The target is the HIN-200 domain of mouse pyrin and HIN domain-containing protein 1. Its site is a broad surface of loops and strands with a short helical stretch, mixing aromatic, polar and charged side chains.

Target sequence: NVPKEPSEENGHQQGSKKVMVLKVTEPFSYDVTEEKMFHATVATETEFFRVKVFDIVLKEKFIPNKVLTISNYVGCNGFINIYSASSVSEVNDGEPMNIPLSLRKSANRTPKINYLCSKKRGIFVNGVFTVCKKEEKWNYICYEIGDDTGMMEVEVYGRLTNIACNPGDKLRLICFKLIPDEEKAQLRSTTHSNMQVI

Starting minibinder, 92 residues: ELRVKIDPDEDAYEIPNKIFTEDTVKDVITNEYGIENPELVGPAYMAFSSHSSPSGSSDTYILYVRVRVGEDTYRNFILRYSDSDRIEIEEQ

A model of the two together, with the target as the first chain:
């Protein structure tokens, strides 16, 4: 049985962890203009983790299928946060790491909308969703996303409102917060969220 | 002096949404620039800035607003709120 959700660590971690990079986003600005970060998904042979990287020099090391050792990182809100390039080293090219296909698939899975609507706690959601409707509000954009299990709203704020997206498009969401509700659960962007029209 | 980059509050837009309501933003634009019943276009763009010093930290909440004043004519404003308990506005 493979994990359906990313594994979590909490607090400052000085030990090391050997991981393979599964997926990496492009860097983006998340604060008032100049601070940048990117997201990654990494795995051990049994678990996968979501990573926020705040030192963009590291983008050259976070290459899909490369194996890294990470250390001196912080577990926070379900993510591994890496603040310094000194926390990451490349592992010898000849050293294999066997990530089961089932784990790779689980780490890359888009959750079904009915699953999201059933959650009772806020989790952070990654996935690719079909956009059914778009409504511009005075200070955010509300998208309606849908799949074969249902529909739900996605509220998009700040810099992400500048991304052109229309009904019929597919929208990749990264690090959107699930806002649980018995009748109308929704997704909402945070400052660390990103999205991409596919 | 180092400030570790911390995750922002998961509801990073909750505070600005309480400060910058649609009515308040329109009122500030009307009072300071004389545009009656301003037509806000596009979504207003929310941002913030955090400044830290040895004596503490301060946050500035920022809203970029575009107003239609003619068919193809727009005026752009920046509203700011920080420690002053007052919304400040300037035209770009």
């Amino acid at each position: 049985n493979v994990p359906k959700e990313p594994s979590e660590e909490n607090g400052h971690q000085q030990g090391s962890k050997k991981v393979m990079v599964l997926k990496v986003t492009e860097p983006f600005s998340y604060d008032v203009t100049e601070e940048k970060m990117f997201h990654a998904t990494v795995a051990t042979e049994t678990e996968f983790f979501r990573v926020k990287v705040f030192d963009i020099v590291l983008k050259e090391k976070f290459i899909p299928n490369k194996v890294l050792t990470i250390s001196n990182y912080v577990g926070c809100n379900g993510f591994i946060n890496i603040y310094s390039a000194s926390s990451v080293s490349e592992v010898n090219d000849g050293e294999p790491m066997n990530i089961p296909l089932s784990l790779r698939k689980s780490a890359n899975r888009t959750p079904k909308i009915n699953y999201l609507c059933s959650k009772k706690r806020g989790i952070f959601v990654n996935g690719v969703f079909t956009v059914c409707k778009k409504e511009e509000k005075w200070n955010y954009i509300c998208y309606e996303i849908g799949d074969d299990t249902g529909m739900m709203e996605v509220e998009v704020y700040g810099r992400l409102t500048n991304i052109a997206c229309n009904p019929g498009d597919k929208l990749r969401l990264i690090c959107f917060k699930l806002i649980p509700d018995e009748e109308k659960a929704q997704l909402r962007s945070t400052t660390h969220s990103n999205m991409q029209v596919i | 002096e180092l400030r570790v980059k911390i995750d922002p509050d998961e509801d990073a837009y909750e505070i600005p949404n309480k400060i910058f309501t649609e009515d308040t933003v329109k009122d500030v634009i009307t009072n300071e620039y004389g545009i009656e019943n301003p037509e806000l276009v596009g979504p207003a763009y929310m941002a913030f800035s955090s400044h830290s010093s040895p004596s503490g930290s301060s946050d500035t909440y920022i809203l970029y607003v575009r107003v239609r004043v003619g068919e193809d004519t727009y005026r752009n404003f920046i509203l700011r709120y920080s420690d002053s308990d007052r919304i400040e506005i300037e035209e770009q």

All structures here are computed, and the effect of each swap is inferred from those predictions rather than measured. Each mutant is made from the parent sequence, meaning the best binder so far.

The mutant with tyrosine in place of both Asp7 and Glu10 and glutamine in place of Pro8 is predicted, with some doubt, to bind more weakly than the parent sequence. This binder loop gives up salt bridges to target Lys52 and Lys177, and binder Lys5 loses its bridge to target Glu35. The new Tyr7 lies against target Tyr30, Phe54 and Tyr83, which may not repay the lost charge pairs.

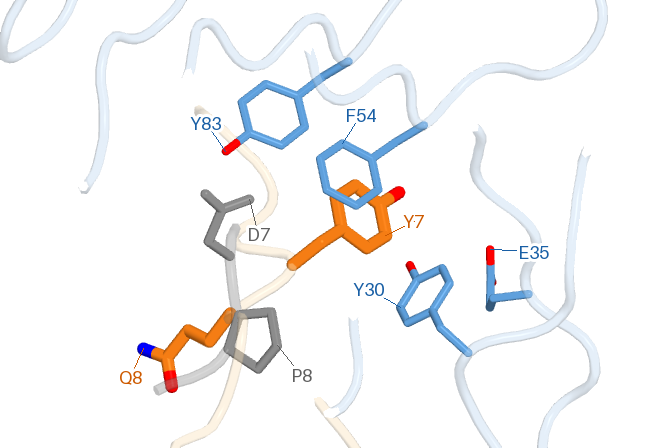
Tyrosine in place of Asp7 and glutamine in place of Pro8, with the old binder laid onto the new pose: old side chains gray, new ones orange, and target Tyr30, Glu35, Phe54 and Tyr83 blue. Here and below, any dashes link polar atoms that lie close in one sampled model; only those that persist from model to model count as bonds in the text.

With glutamine in place of both Asp7 and Glu10 and arginine in place of Pro43, the complex is predicted to form about as readily, and the parent sequence stays. The same salt bridges disappear, but the glutamines form hydrogen bonds and binder Arg43 pairs with target Glu136, so gains and losses plausibly cancel.

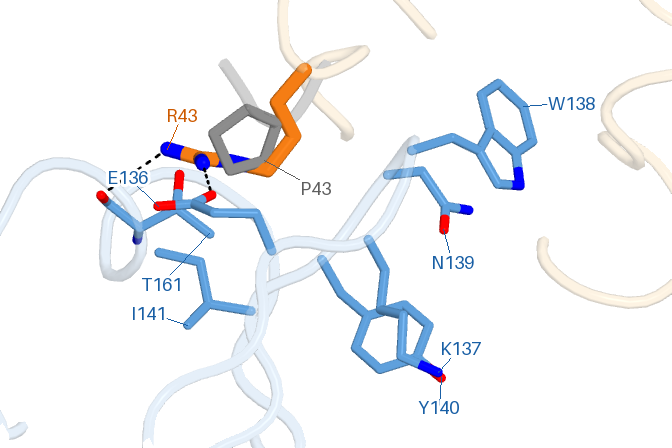
Arginine in place of Pro43, with target Glu136, Asn139, Tyr140, Ile141 and Thr161.

As a result of glutamine in place of Ala12 and tyrosine in place of both Ala44 and Ser49, predicted affinity falls sharply. No reliable pose emerges. Binder Ala44 normally sits against target Trp138 and Asn139 and shares a backbone hydrogen bond with the tryptophan. A tyrosine may not fit there, although the other swaps could also be responsible.

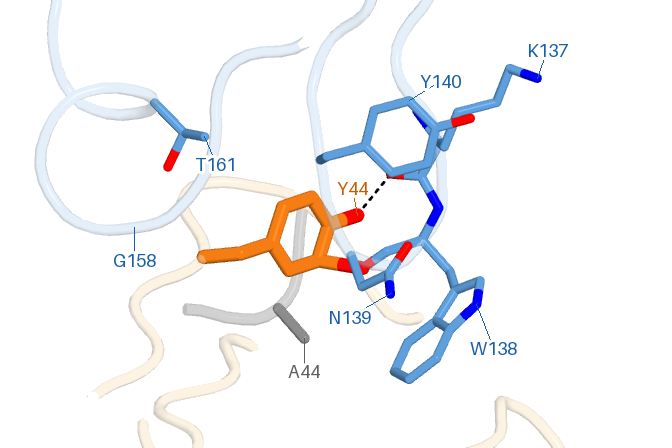
Tyrosine in place of Ala44, with target Lys137, Trp138, Asn139 and Tyr140.

With glutamine in place of Tyr45 and glutamate in place of Ser55, modelled binding is better. On the binder's first strand, Tyr45 rested on target Gly158 and Arg159. Gln45 keeps the glycine contact and adds hydrogen bonds to target Thr161 and Asn162. An amide suits these polar helix residues and is the likelier cause, since binder Glu55 has no lasting contact here. Both swaps enter the parent sequence.

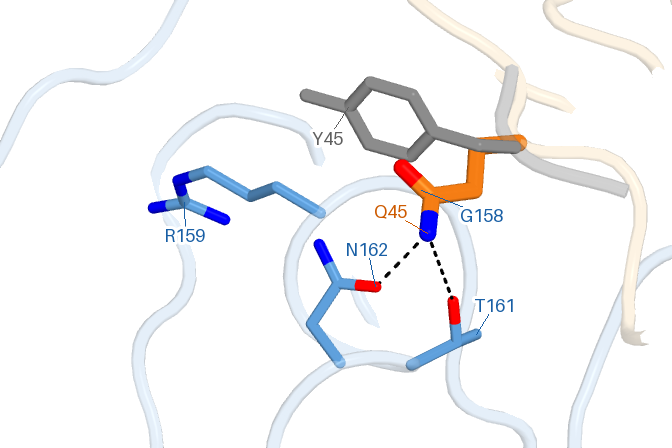
Glutamine in place of Tyr45, with target Gly158, Arg159, Thr161 and Asn162.

Next to the parent sequence, the mutant with alanine in place of both Pro16 and Ser49 and phenylalanine in place of Met46 is expected to bind far worse. Its placement on the target is uncertain. Beforehand, binder Met46 lay against target Tyr157 and the other two positions made little or no contact, which leaves so large a drop unexplained.

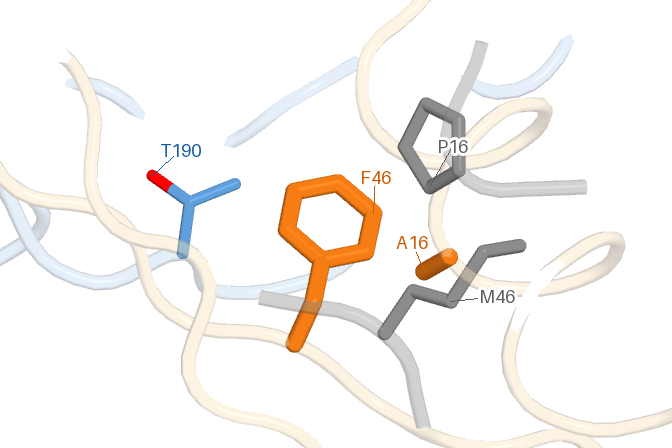
Phenylalanine in place of Met46 and alanine in place of Pro16, with the old binder overlaid on the new pose and target Thr190.

The mutant with isoleucine in place of Asn17, alanine in place of Gly42 and proline in place of His51 is predicted to show weaker binding. In the binder's first helix, Asn17 made a hydrogen bond to target Asn139, whereas isoleucine only leans on target Tyr157. Binder Pro43 also parts from target Thr161. These losses may contribute, but no single swap can be blamed.

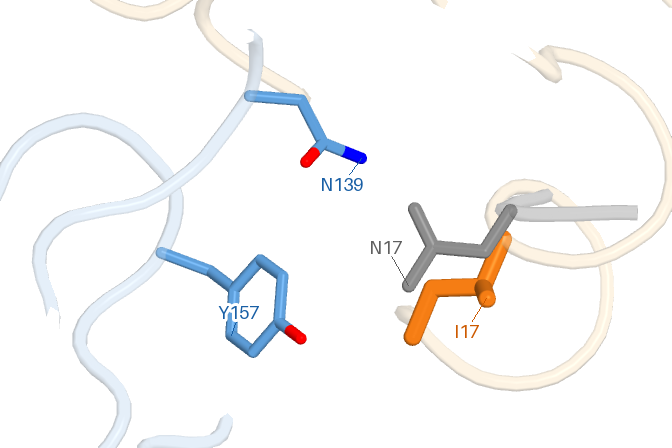
Isoleucine in place of Asn17, with target Asn139 and Tyr157.

With isoleucine in place of Leu40, alanine in place of both Gly42 and Ser49, and phenylalanine in place of Met46, the complex is predicted to form more readily. Binder Ile40 stays on target Trp138, Phe46 reaches target Asn139 as well as Tyr157, and binder Phe48 meets target Thr191. All four swaps are kept. Phe46 and Ala49 fared badly alongside Ala16, so any benefit from the broader ring seems to depend on the surrounding sequence.

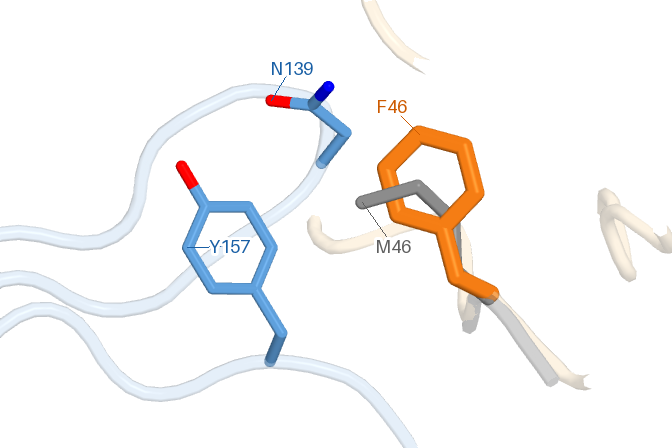
Phenylalanine in place of Met46, with target Asn139 and Tyr157.

With proline in place of His51, tyrosine in place of Ser53 and lysine in place of both Arg68 and Arg86, computed affinity holds. None of these binder positions engages the target consistently before or after, and the lysines preserve charge, which probably explains the small effect. The swaps are not kept.

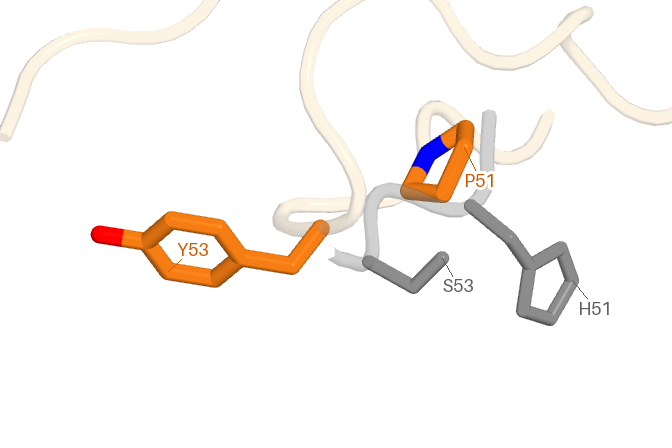
Proline in place of His51 and tyrosine in place of Ser53, with no target residue near enough to draw.

Given serine in place of Pro8, glutamate in place of Asp9, lysine in place of Glu22 and tyrosine in place of Gln45, modelled binding is essentially unaffected. Binder Ser8 lets go of target Thr190 and His192, and position 45 loses its hydrogen bonds, but Glu9 gains a salt bridge to target Lys52 that may compensate. Binder Lys22 touches target Trp138 just as glutamate did, suggesting that the side chain's carbon stretch matters more than its charge. The parent sequence stands.

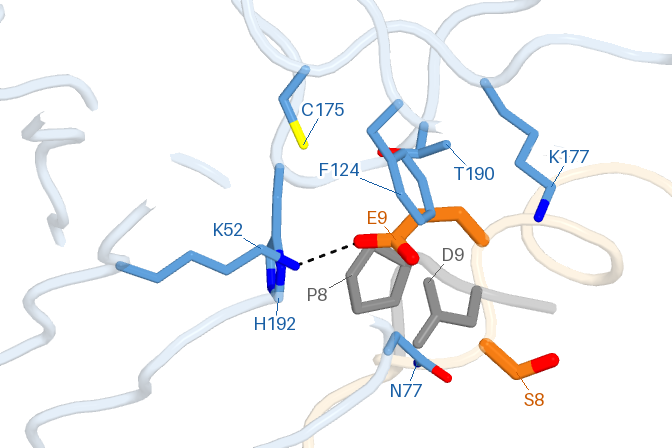
Glutamate in place of Asp9 and serine in place of Pro8, with target Lys52, Asn77, Phe124, Thr190 and His192.

Next to the parent sequence, the mutant with histidine in place of Pro8, glutamine in place of Asp9 and threonine in place of Tyr13 is expected to bind about equally well, and is set aside. The short threonine largely gives up the ring's contacts with target Tyr157, Ser189 and Thr190. The binder shifts, and its Gln9 and Lys5 both engage target Asp31, perhaps offsetting the loss.

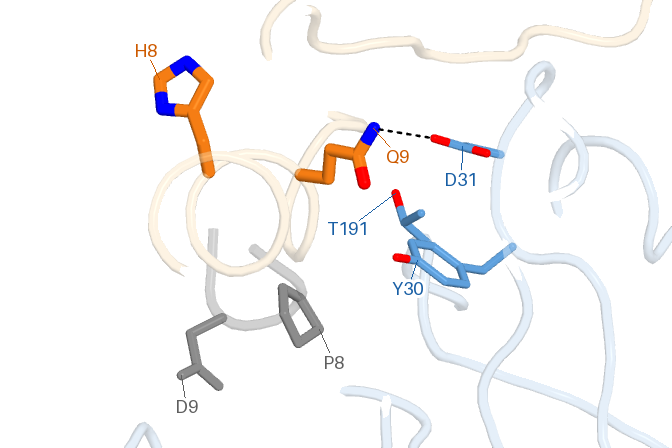
Glutamine in place of Asp9 and histidine in place of Pro8, with the old binder overlaid on the new pose and target Tyr30, Asp31 and Thr191.

The mutant with alanine in place of Pro16 and proline in place of both His51 and Ser58 is predicted to show slightly stronger binding, and becomes the parent sequence. Of these, only Pro51 even grazes the target, at Asp31. The pose moves, however, bringing binder Asp11 onto target Thr190 and binder Tyr13 onto target Gly158 and Thr191. The effect may be indirect, as alanine suits a helix and prolines stiffen a loop.

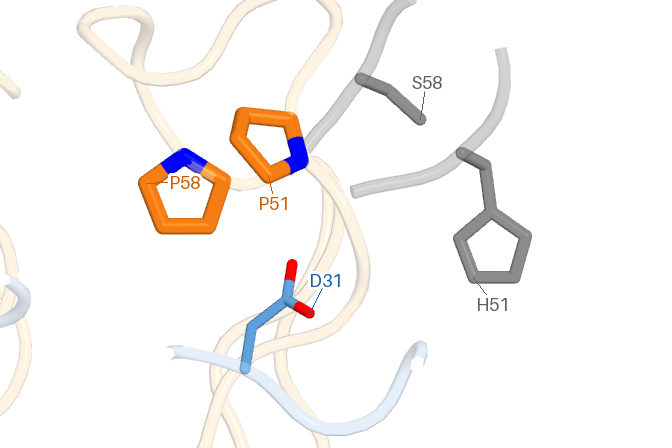
Proline in place of His51 and Ser58, with the old binder overlaid on the new pose and target Asp31.

As a result of leucine in place of Val25 and tyrosine in place of Ser50, predicted affinity decreases. Leu25, in the binder's second helix, still meets target Trp138, but binder Ile40 no longer does, so the larger side chain may crowd this cluster. Tyr50 settles against target Asp31, while binder Glu55 loses a hydrogen bond to target Asn81.

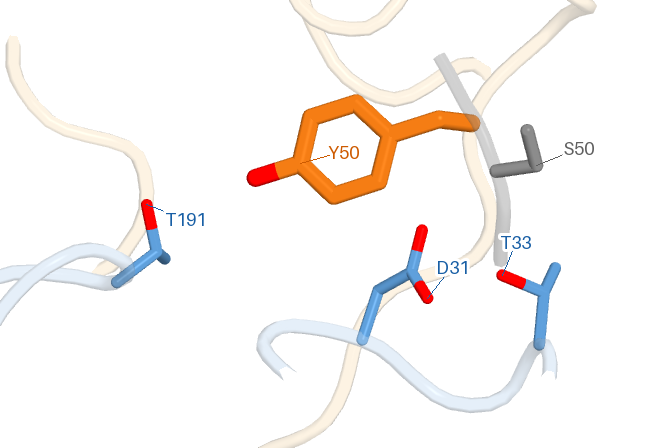
Tyrosine in place of Ser50, with target Asp31, Thr33 and Thr191.

With lysine in place of Asp11 and tryptophan in place of Pro54, modelled binding is about the same, and neither swap is kept. Lys11 leaves target Thr190. Trp54 retains target Tyr83 but lacks the proline's contact with target Phe54 and its backbone hydrogen bond to target His192. A salt bridge from binder Asp7 to target Lys52 may make up the difference.

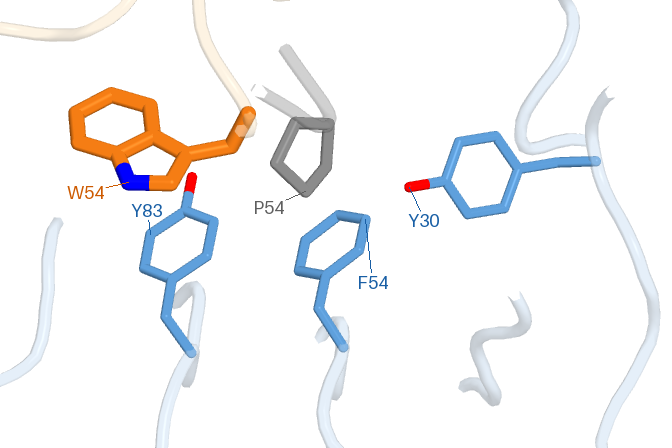
Tryptophan in place of Pro54, with target Tyr30, Phe54 and Tyr83.

Next to the parent sequence, the mutant with leucine in place of both Ala42 and Gln45, threonine in place of Tyr64 and aspartate in place of Asn76 is expected to bind far worse. Leu45 rests on target Arg159 and cannot make the glutamine's hydrogen bonds. Leu42 spreads over target Glu136, Lys137 and Trp138, while binder Pro43 loses target Asn139 and Tyr140. The other two positions make no sustained contact. Since losing Gln45 was tolerated earlier, displacement of the Pro43 loop may be the larger problem.

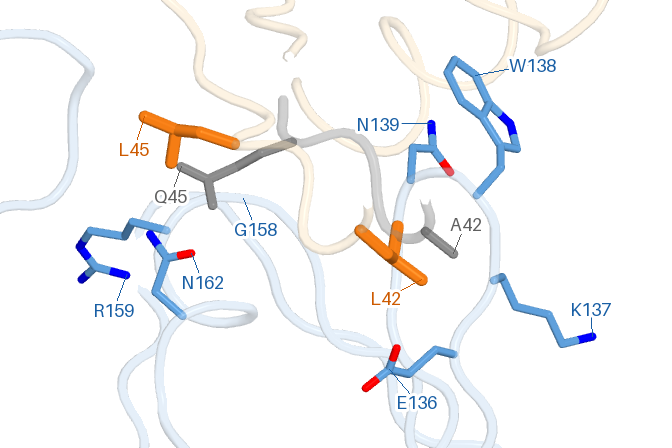
Leucine in place of Ala42 and Gln45, with target Glu136, Lys137, Trp138 and Arg159.

The mutant with glycine in place of Asn17, glutamate in place of Asp23 and proline in place of Phe46 is predicted to bind on par with the parent sequence, which stays. Gly17 forfeits hydrogen bonds to target Asn139 and Tyr157, so these appear dispensable here. Pro46 still covers target Tyr157 and adds target Gly158, while binder position 23 remains out of contact.

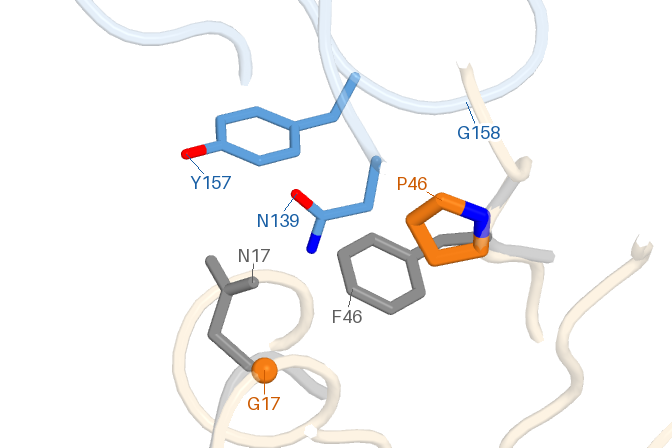
Proline in place of Phe46 and glycine in place of Asn17, with target Asn139, Tyr157 and Gly158.

With serine in place of Asp27 and glycine in place of both Ala42 and Ala47, the complex is expected to form about as readily, and the parent sequence is unchanged. Gly42 only brushes target Glu136, but binder Pro43 takes over that contact. Binder Glu14 loses its salt bridge to target Arg188 as binder Ser50 gains a hydrogen bond to target Thr33, apparently an even trade overall.

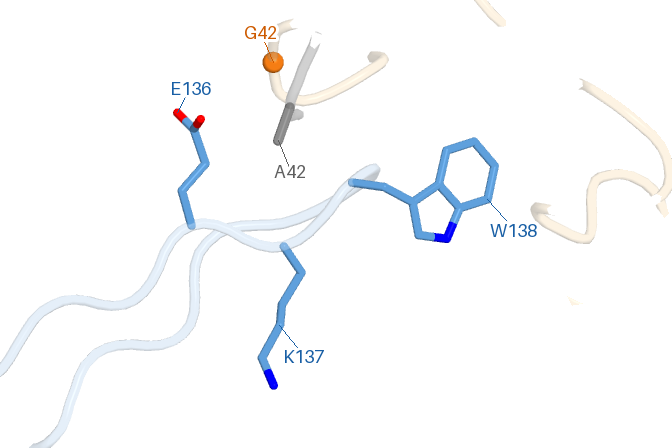
Glycine in place of Ala42, with target Glu136, Lys137 and Trp138.

As a result of tyrosine in place of both Glu14 and Pro43, methionine in place of Ala44 and isoleucine in place of Pro54, computed affinity drops steeply. The mutant has no dependable pose. All four original residues made contacts, including salt bridges from binder Glu14 to target Lys177 and Arg188. The cause is not isolated, but a bulky residue at binder position 44 again accompanies loss of the pose.

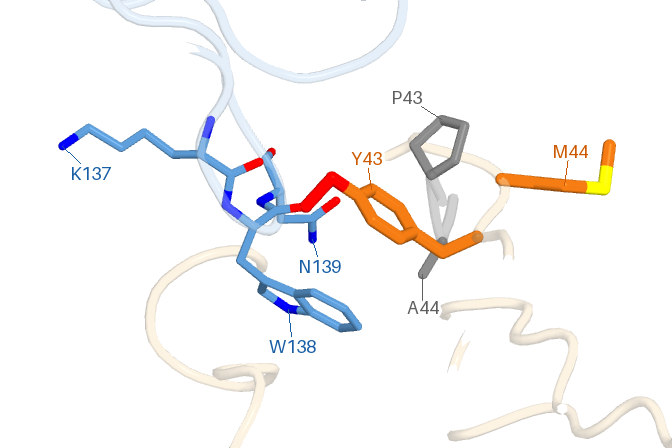
Tyrosine in place of Pro43 and methionine in place of Ala44, with the old binder overlaid on the new pose and target Lys137, Trp138 and Asn139.

Given threonine in place of both Ala12 and Ser50, tyrosine in place of Gln45 and tryptophan in place of Pro54, modelled binding is worse. Hydrogen bonds to target Thr161, Asn162 and His192 are lost, and binder Tyr13 leaves target Gly158 and Thr191, although Thr50 bonds to target Asp31. Tyr45 and Trp54 were each tolerated in other mutants, so the losses may be cumulative.

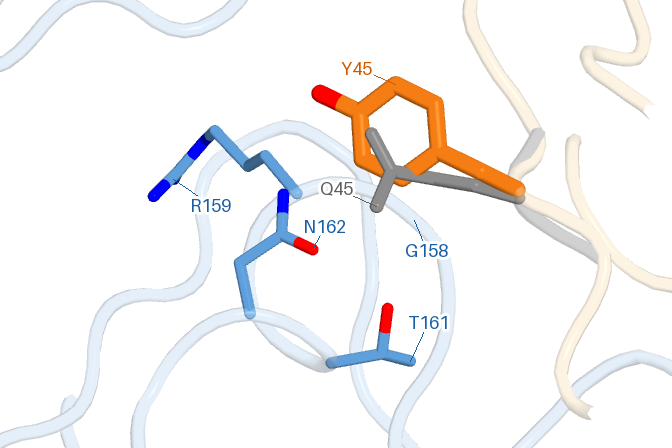
Tyrosine in place of Gln45, with target Gly158, Arg159, Thr161 and Asn162.

The best binder overall carries Ala16, Ile40, Ala42, Gln45, Phe46, Ala49, Pro51, Glu55 and Pro58. It is predicted to bind far better than the starting design, with a confidently modelled interface.

Final sequence: ELRVKIDPDEDAYEIANKIFTEDTVKDVITNEYGIENPEIVAPAQFAFASPSSPEGSPDTYILYVRVRVGEDTYRNFILRYSDSDRIEIEEQ

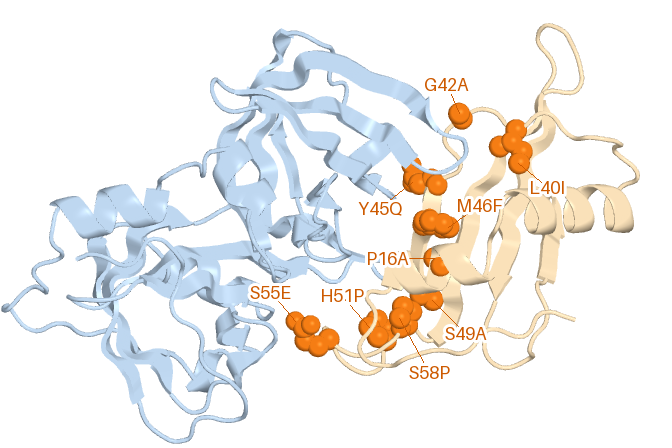
The final complex, with the target pale blue, the binder pale orange and side chains that differ from the start as orange spheres.

The predictions favor a binder that surrounds target Trp138 with aliphatic surface, here from Val25, Ile40, Leu63 and the carbon stretch of Glu22. Beside it, a compact Ala42, Pro43 and Ala44 loop fits against the target from Glu136 to Ile141 and makes a backbone hydrogen bond. An amide at binder position 45 suits target Thr161 and Asn162, while rings at binder positions 13 and 46 cover target Tyr157, though each was replaceable in some combination. Binder Glu14 and Glu55 supply negative charge for target Lys177, Arg188 and Lys52, and binder Pro54 lies against target Phe54 and Tyr83.

The predictions disfavor mutants with bulky residues at binder positions 42 or 44 and, less certainly, extra bulk at 25 or the loss of several polar contacts without replacement. These lessons all come from grouped swaps, and context matters: Ala16, Phe46 and Ala49 together sharply lower predicted binding in one background, yet all belong to the best design.